Side-chain preferences of a minibinder against a lipid-binding protein

The target is a lipid-binding protein, or one domain of it, with the sequence: MKKIVYILVAFAFAFSSCRKDEVEAGGTNVQEMAGEFWVQANDGDDSFYKITTFNTASNSSTQMWLKEEDYGYQTLVNVNLTDGTFSQPNGTDITGGYIAKPIVITAGKIVKNGTKAPGSGVPTDLITFTATFSNASGNNQVTYTGYRRTKFLSDDH

The starting minibinder has the sequence: SIPKQVKALRKQLNKVIKQKPFQPKQRTMQQLQQIKQQLQQLLKQVLQMMKQNPNMSPKDKKLMNLYKNELKMKIEFIEEQQEELRKQ

Computed backbone of the complex, before any changes:
Amino acid sequence: MKKIVYILVAFAFAFSSCRKDEVEAGGTNVQEMAGEFWVQANDGDDSFYKITTFNTASNSSTQMWLKEEDYGYQTLVNVNLTDGTFSQPNGTDITGGYIAKPIVITAGKIVKNGTKAPGSGVPTDLITFTATFSNASGNNQVTYTGYRRTKFLSDDH
Amino acid sequence: SIPKQVKALRKQLNKVIKQKPFQPKQRTMQQLQQIKQQLQQLLKQVLQMMKQNPNMSPKDKKLMNLYKNELKMKIEFIEEQQEELRKQ
């Protein structure tokens, strides 16, 4: 009886959060494309910005969330787990950031060990994608390039 | 500089939008108005720089257009947010 309660509590705790550090390995269908990344945008500044990708509440194998913390958006993207690509031809930002409607994500790709982290030099995943924002006043297209966050402090921003 | 000012205003706007459900709508309206005025001032600077420097490099022209368009889009976004708040 006590062991069953302990197991249920531990299981509930493991699945109770959608925080970036608490995605359980093997618990989501998009785990290979999920995580935290540091990217630079082609917008005239060399600052690094955080990208977070994570599973939907339904644990979809064909969609994931893409959250961008500089321009301030979160949109659903379609994924292809076989080739590590993602896109969204007509996304809706759910966080209420500045972004115009729709948000379009193109050329999304995560390449396993496709780059080296800039501080430590360790192999890590490459991420690239293009976001297009528009409204009645104009549109912009921003291309992001970056790397999956490592455990080394010299790679964090 | 223009890139740093744009990024600073981007951060201020994102903060106001995140705070919106946790503060009175009057405070949000005032914060949005202040950010809008700063965006409008910066847009004037960008437009004036482009007018005064018609021979800037193709790379610099693309960058100035990127900022011009972002500033215009953010001003429209703020106006939409203010209109939605008036309807509440």
């Amino acid at each position: 009886m006590k062991k069953i309660v302990y197991i249920l509590v531990a299981f509930a705790f493991a699945f109770s959060s959608c925080r970036k550090d608490e995605v359980e390995a093997g618990g989501t269908n998009v785990q290979e494309m999920a995580g935290e990344f540091w990217v630079q945008a082609n917008d005239g500044d060399d600052s690094f910005y955080k990208i977070t990708t994570f599973n939907t509440a339904s644990n979809s194998s064909t969609q994931m969330w893409l959250k961008e913390e500089d321009y301030g958006y979160q949109t659903l993207v379609n994924v292809n787990l076989t080739d590590g690509t993602f896109s969204q031809p007509n996304g809706t930002d759910i966080t209420g950031g500045y972004i115009a409607k729709p948000i379009v994500i193109t050329a999304g790709k995560i390449v396993k060990n496709g780059t080296k982290a800039p501080g430590s030099g360790v192999p890590t995943d490459l991420i690239t994608f293009t976001a297009t924002f528009s409204n009645a006043s104009g549109n912009n297209q921003v291309t992001y390039t970056g790397y999956r966050r490592t455990k080394f402090l010299s790679d964090d921003h | 500089s223009i890139p740093k000012q744009v990024k600073a205003l981007r951060k201020q706007l994102n903060k106001v939008i995140k705070q919106k459900p946790f503060q009175p709508k009057q405070r949000t309206m005032q914060q949005l108005q202040q950010i809008k005025q700063q965006l409008q001032q910066l847009l004037k600077q960008v437009l004036q720089m482009m007018k005064q420097n018609p021979n800037m490099s193709p790379k610099d022209k693309k960058l100035m257009n990127l900022y011009k368009n972002e500033l215009k889009m953010k001003i429209e976004f703020i106006e939409e947010q203010q209109e939605e708040l008036r309807k509440q």

All structures and outcomes described here are computational predictions, plausible but not verified by experiment.

The starting design serves as the initial reference. With E76T, in helix 3 of the binder, the modelled interaction gets weaker. E76 hydrogen bonds to S137 in a target loop, including its backbone, whereas the threonine design has no reliable pose. Threonine is shorter and uncharged, and probably cannot reproduce these bonds. E76 stays.

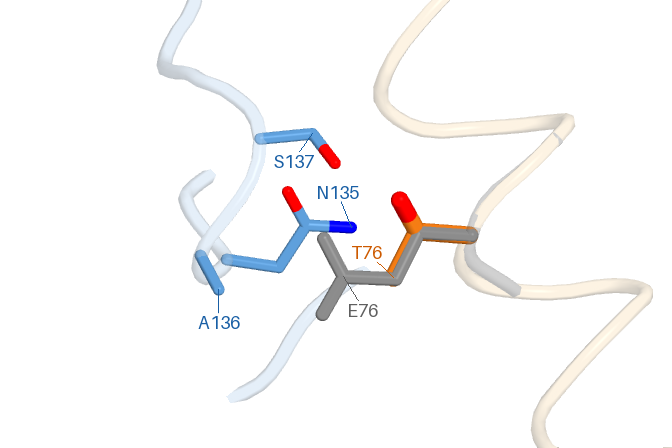
E76T beside target N135, A136 and S137, laid onto the earlier pose, with the old side chain gray, the new one orange and target residues blue. These views use one predicted model apiece and draw its polar contacts as dashes; some don't hold up in repeat predictions, and the text doesn't count them.

K7R, in helix 1, is strongly favored by the calculation. The lysine forms salt bridges with target D43 and D70 and lies against D45 and Y49. Arginine keeps the D70 bridge and the Y49 contact, gives up D43 and D45, and adds a hydrogen bond to S47. Its flat guanidinium group donates hydrogen bonds in several directions, which may suit a site combining an acid, a hydroxyl and an aromatic ring. This design becomes the reference.

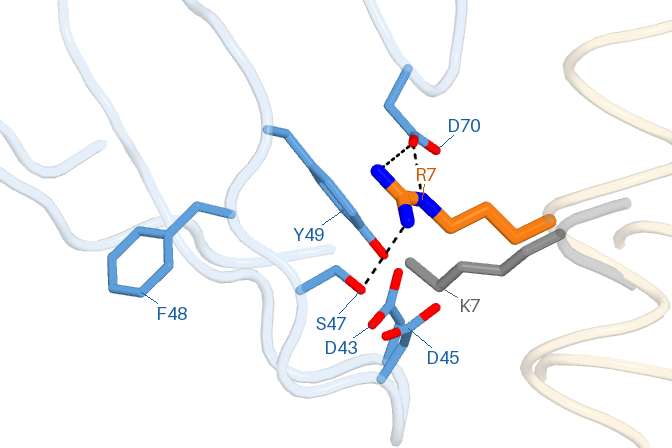
K7R among target D43, D45, S47, Y49 and D70.

Changing the same position with R7Y makes the binder much less likely to bind, by the model. The arginine's links to target S47, Y49 and D70 give way to an uncertain placement of the whole binder. Tyrosine can pack and hydrogen bond but cannot form a salt bridge, which suggests that positive charge matters here.

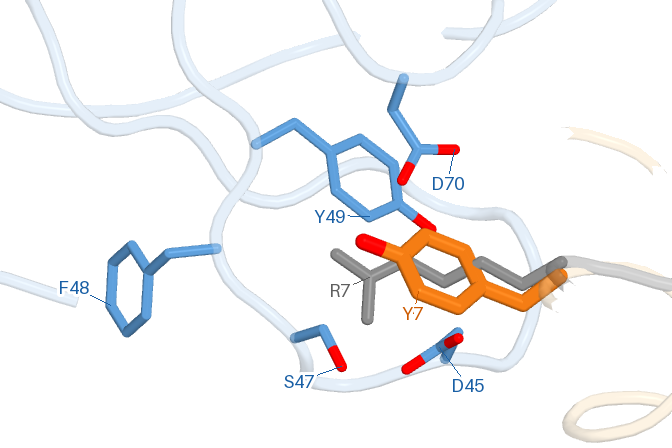
R7Y near target S47, Y49 and D70, laid onto the earlier pose.

For R7E, the modelled interaction gets far weaker. The binder adopts a different pose, in which E7 has no lasting contact with the target. A carboxylate in place of the arginine would face target D70, with D43 and D45 nearby, so repulsion is a likely cause. R7 is retained.

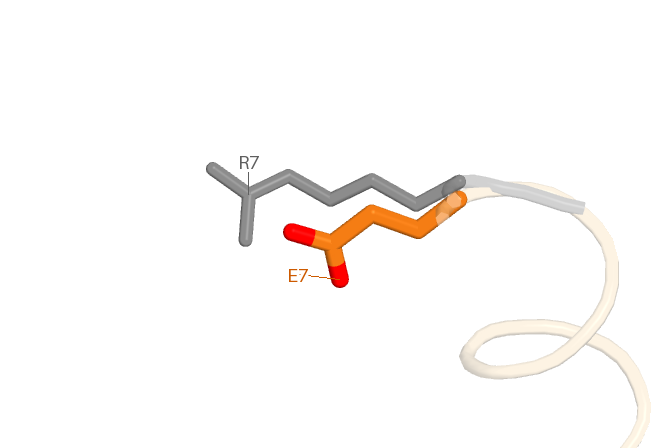
R7E with the old binder laid onto the new pose, and no target residue close enough to draw.

The calculation strongly disfavors I17T in helix 1. The isoleucine rests on G97 in a target loop, and with threonine the model cannot settle on a pose. Glycine leaves its backbone open to close packing, and a smaller, more polar side chain probably covers that surface less well.

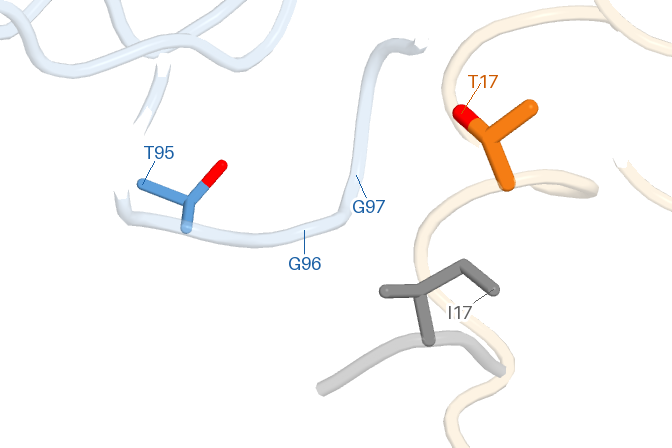
I17T by target T95, G96 and G97, laid onto the earlier pose.

F77W, in helix 3, leaves the design far less likely to bind, according to the model. F77 lies across G97, Y98 and I99 of the same target loop, while the tryptophan design finds no dependable arrangement. Both side chains are aromatic, so the larger indole may simply not fit where the phenyl ring does.

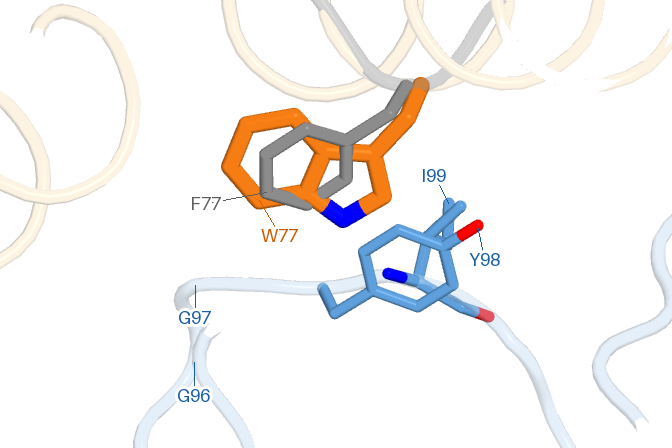
F77W against target G96, G97, Y98 and I99, laid onto the earlier pose.

With E76Q, the modelled interaction weakens greatly. In the reference, E76 both touches target S137 and hydrogen bonds to it, but the glutamine design cannot be placed with confidence. Glutamine has nearly the same shape, yet loses the charge and exchanges an acceptor oxygen for a donor group. Together with the threonine result, this points to a need for the carboxylate.

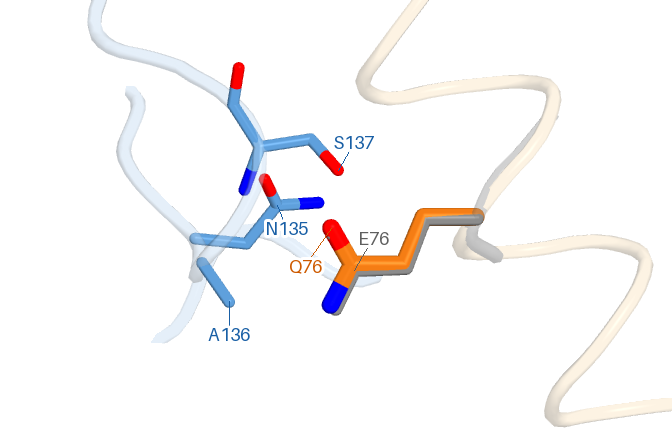
E76Q next to target N135, A136 and S137, laid onto the earlier pose.

I35V, in helix 2, is heavily disfavored by the calculation. I35 makes no persistent contact with the target, yet the valine design lacks a trustworthy pose. The interface contacts do not explain this. The missing methyl group might alter packing between the binder's own helices.

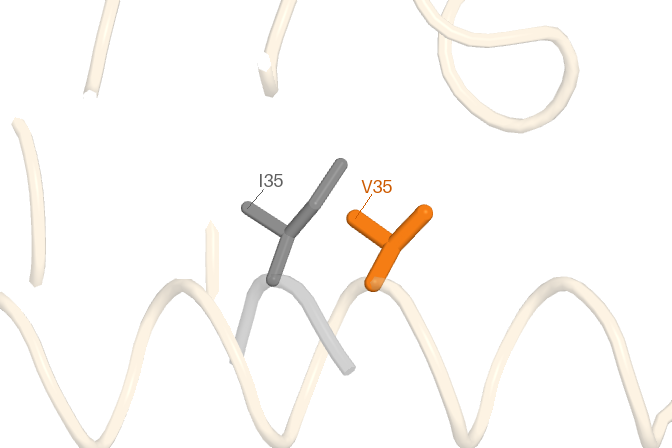
I35V laid onto the earlier pose, with no target residue close enough to draw.

L66R, in helix 3, leaves the modelled interaction about as strong as before. The leucine sits against target D43 and N140, and its backbone hydrogen bonds to N140. Arginine preserves that bond and the D43 contact, packs against V142 instead of N140, and forms salt bridges with D43 and D45. Binder K59 and K62 also come to touch D43, and L63 reaches D45. Meanwhile, binder R7 loses target Y49, and binder Y67 loses its hydrogen bond to the D43 backbone. The gains and losses appear to cancel, and the reference keeps L66.

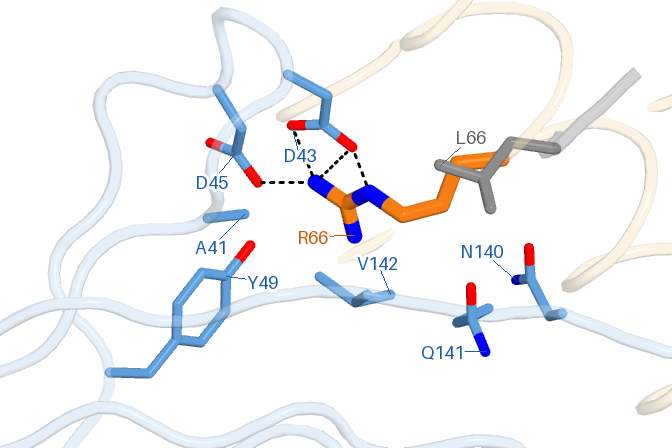
L66R among target D43, D45, N140 and V142.

By the model, N69Y in helix 3 makes binding much less likely. N69 hydrogen bonds to target N140 and the backbone of N139, whereas the tyrosine design has no well-defined pose. A compact amide suits this polar surface, and a large ring probably disturbs the spacing that the bonds require.

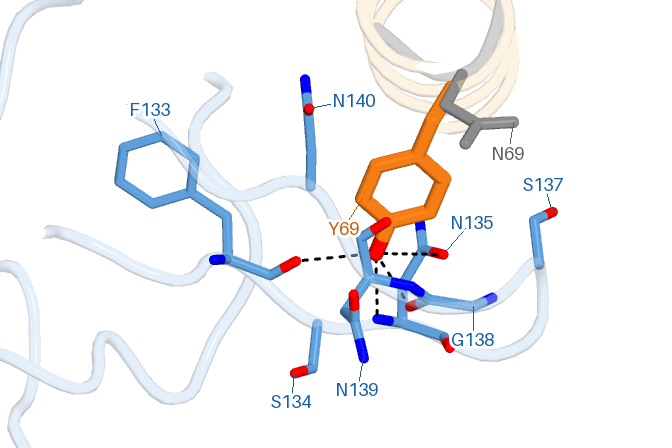
N69Y near target N135, G138, N139 and N140.

The modelled interaction also gets much weaker with E76M, and no convincing pose emerges. Methionine has the reach to touch target S137, but is a poor substitute for glutamate as a hydrogen-bond partner. Since threonine and glutamine are disfavored too, neither polarity nor length alone seems sufficient here.

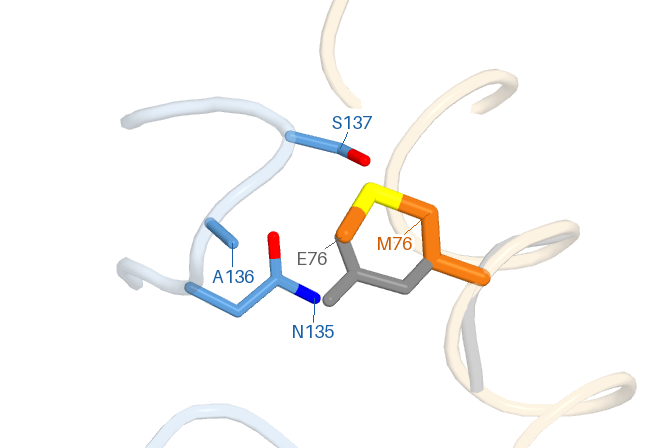
E76M alongside target N135, A136 and S137, laid onto the earlier pose.

L66G is strongly disfavored in the calculation. It removes the side chain that packs against target D43 and N140, and the binder's position becomes uncertain. Glycine could still make the backbone hydrogen bond to N140, but it fills no space and tends to destabilize helices. Given that arginine is tolerated, the requirement is probably a substantial, helix-compatible side chain.

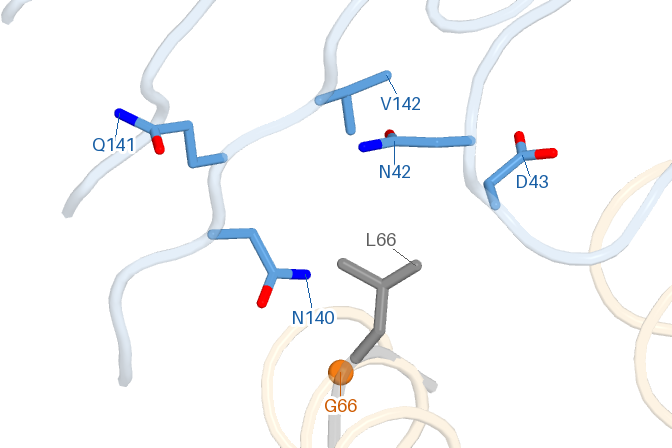
L66G by target D43, N140 and V142, laid onto the earlier pose.

N14T, in helix 1, weakens the modelled interaction. N14 hydrogen bonds to the backbone of target D70, while threonine only grazes G72 and G97. Binder F77 gains a contact with target G96, which apparently does not compensate. The shorter threonine likely cannot bring its hydroxyl to where the asparagine holds its amide.

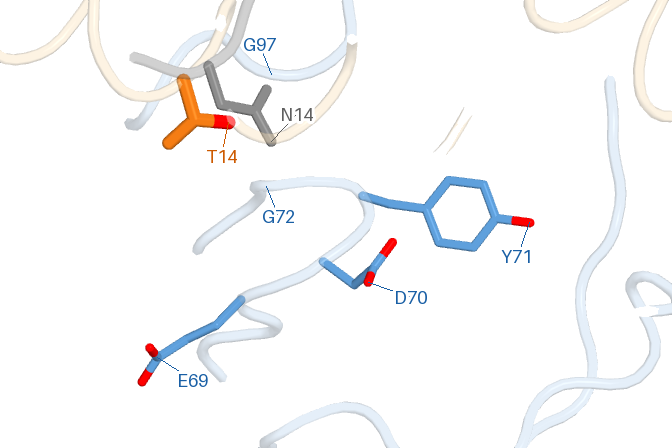
N14T near target D70, Y71, G72 and G97.

With M73L in helix 3, the model rates binding as far less likely. M73 nestles among target Y98, F133, S134, N135 and G138, and its backbone hydrogen bonds to N135. The leucine design yields no reliable complex. Although similarly hydrophobic, leucine is branched and may not follow this uneven surface as the slender, flexible methionine does.

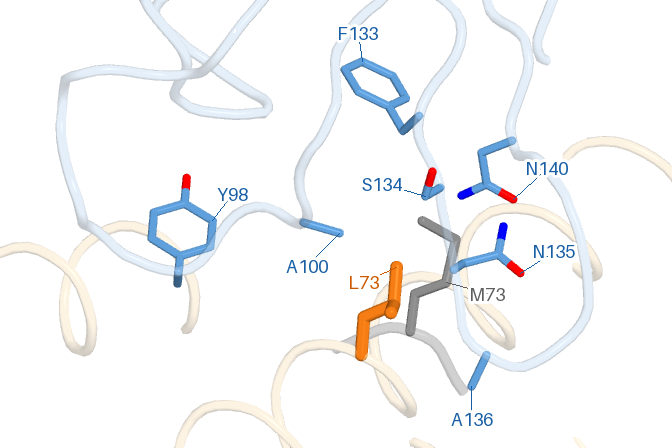
M73L among target Y98, F133, S134 and N135.

The calculation weighs heavily against K11L in helix 1. K11 only brushes target D70, yet with leucine the pose is no longer secure. So light a contact does not account for the size of the effect, though losing a positive charge near an acidic surface may contribute.

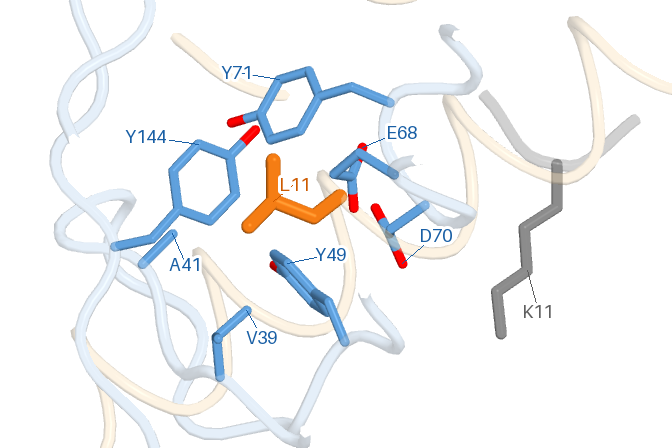
K11L near target Y49, E68, D70 and Y71, laid onto the earlier pose.

E70Y, in helix 3, greatly weakens the modelled interaction. Binder E70 lies against target Y71, and the tyrosine design has no settled pose. An aromatic neighbor does not guarantee that a ring will fit, and this one may crowd a site that the flexible glutamate can occupy.

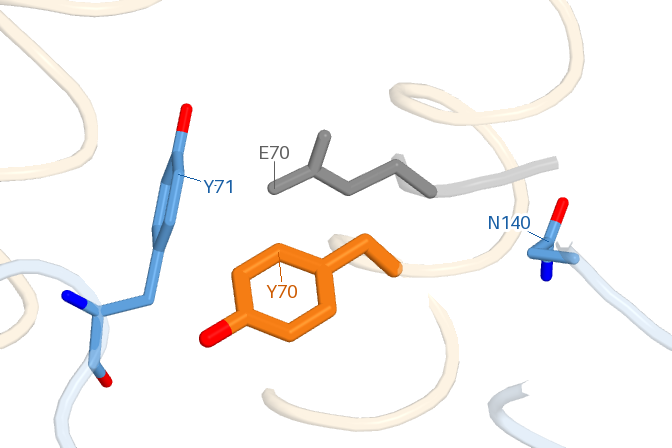
E70Y with target Y71 and N140.

With K74M, also in helix 3, the modelled interaction gets much stronger. Both lysine and methionine pack against target Y98, so the contact changes lie elsewhere. Binder R10 now touches Y98 and hydrogen bonds to it, and binder L13 also meets the ring. In exchange, binder N69 loses its bond to the N139 backbone, and M73 loses its S134 contact and its backbone bond to N135. Methionine probably offers the ring a nonpolar surface while removing a charge that could keep R10 away. This design becomes the reference.

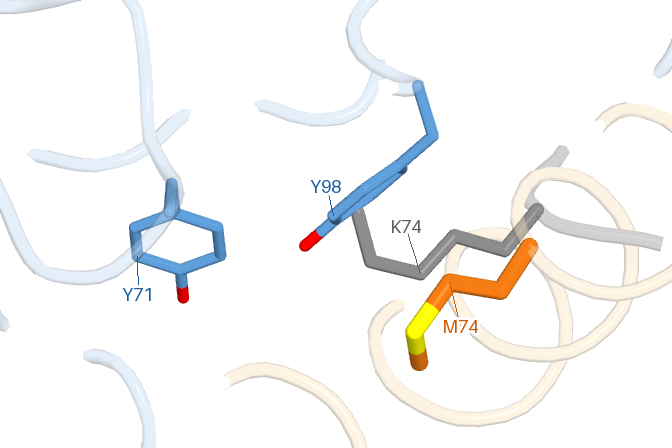
K74M beside target Y71 and Y98.

M74I is disfavored by the calculation. Isoleucine still touches target Y98, but binder R10 loses its hydrogen bonds to Y71 and Y98. New bonds from R10 to the target's D70 backbone, from binder N69 to the N139 backbone and from binder E76 to N135 do not appear to offset this. Removing the charge therefore seems to be only part of methionine's advantage, and its unbranched shape may help R10 reach the tyrosines. M74 stays.

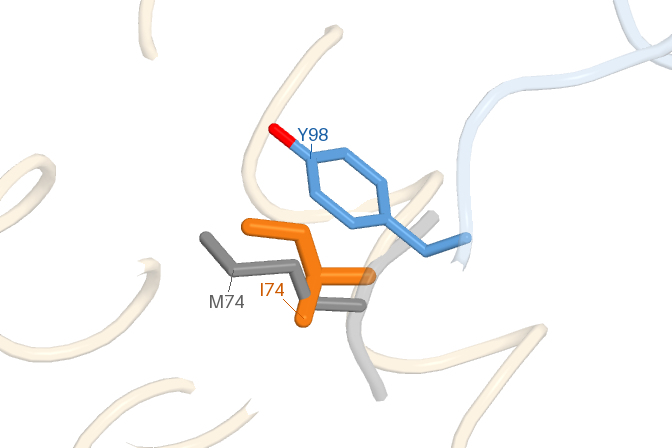
M74I against target Y98.

The best design overall carries K7R and K74M. The calculation favors it strongly over the starting design and gives it a confident interface. Its sequence is: SIPKQVRALRKQLNKVIKQKPFQPKQRTMQQLQQIKQQLQQLLKQVLQMMKQNPNMSPKDKKLMNLYKNELKMMIEFIEEQQEELRKQ

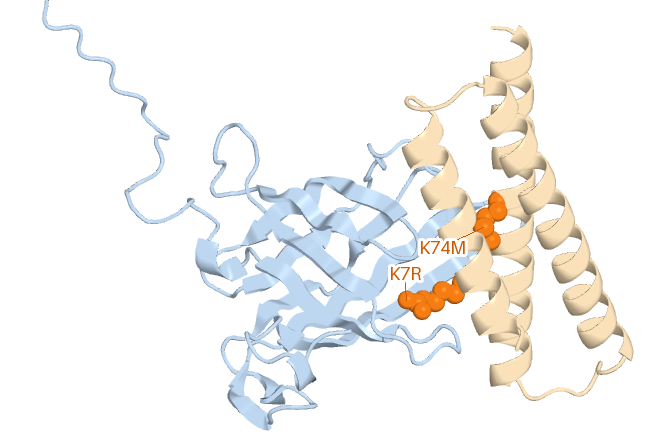
The whole final complex, with the target pale blue, the binder pale orange and the side chains that differ from the start as orange spheres.

The predictions favor a binder that meets this target with helices 1 and 3. Helix 1 should present positive charge to the acidic surface around target D70, with arginine at position 7 reaching S47 and Y49, and R10 linking D70 to Y71 and Y98. The amide of N14 supplies hydrogen bonds to the target backbone at D70 and Y71. Around target Y98, the model prefers an unbranched, nonpolar methionine at binder position 74 and a phenylalanine at 77, supported by L13 and E70.

Further along the target surface, the predictions favor a flexible methionine at binder position 73 against N135, a compact amide at 69 for N140, and leucine or arginine at 66 against D43, a loop residue also met by binder L63 and Y67. Binder K11, I17, I35 and E76 are best kept, since every replacement tried is disfavored, although none is among the main contacts of the final complex. The changes to avoid, by the model, are a neutral ring or an acid at 7, bulkier rings at 69, 70 and 77, branched side chains at 14, 73 and 74, and glycine at 66.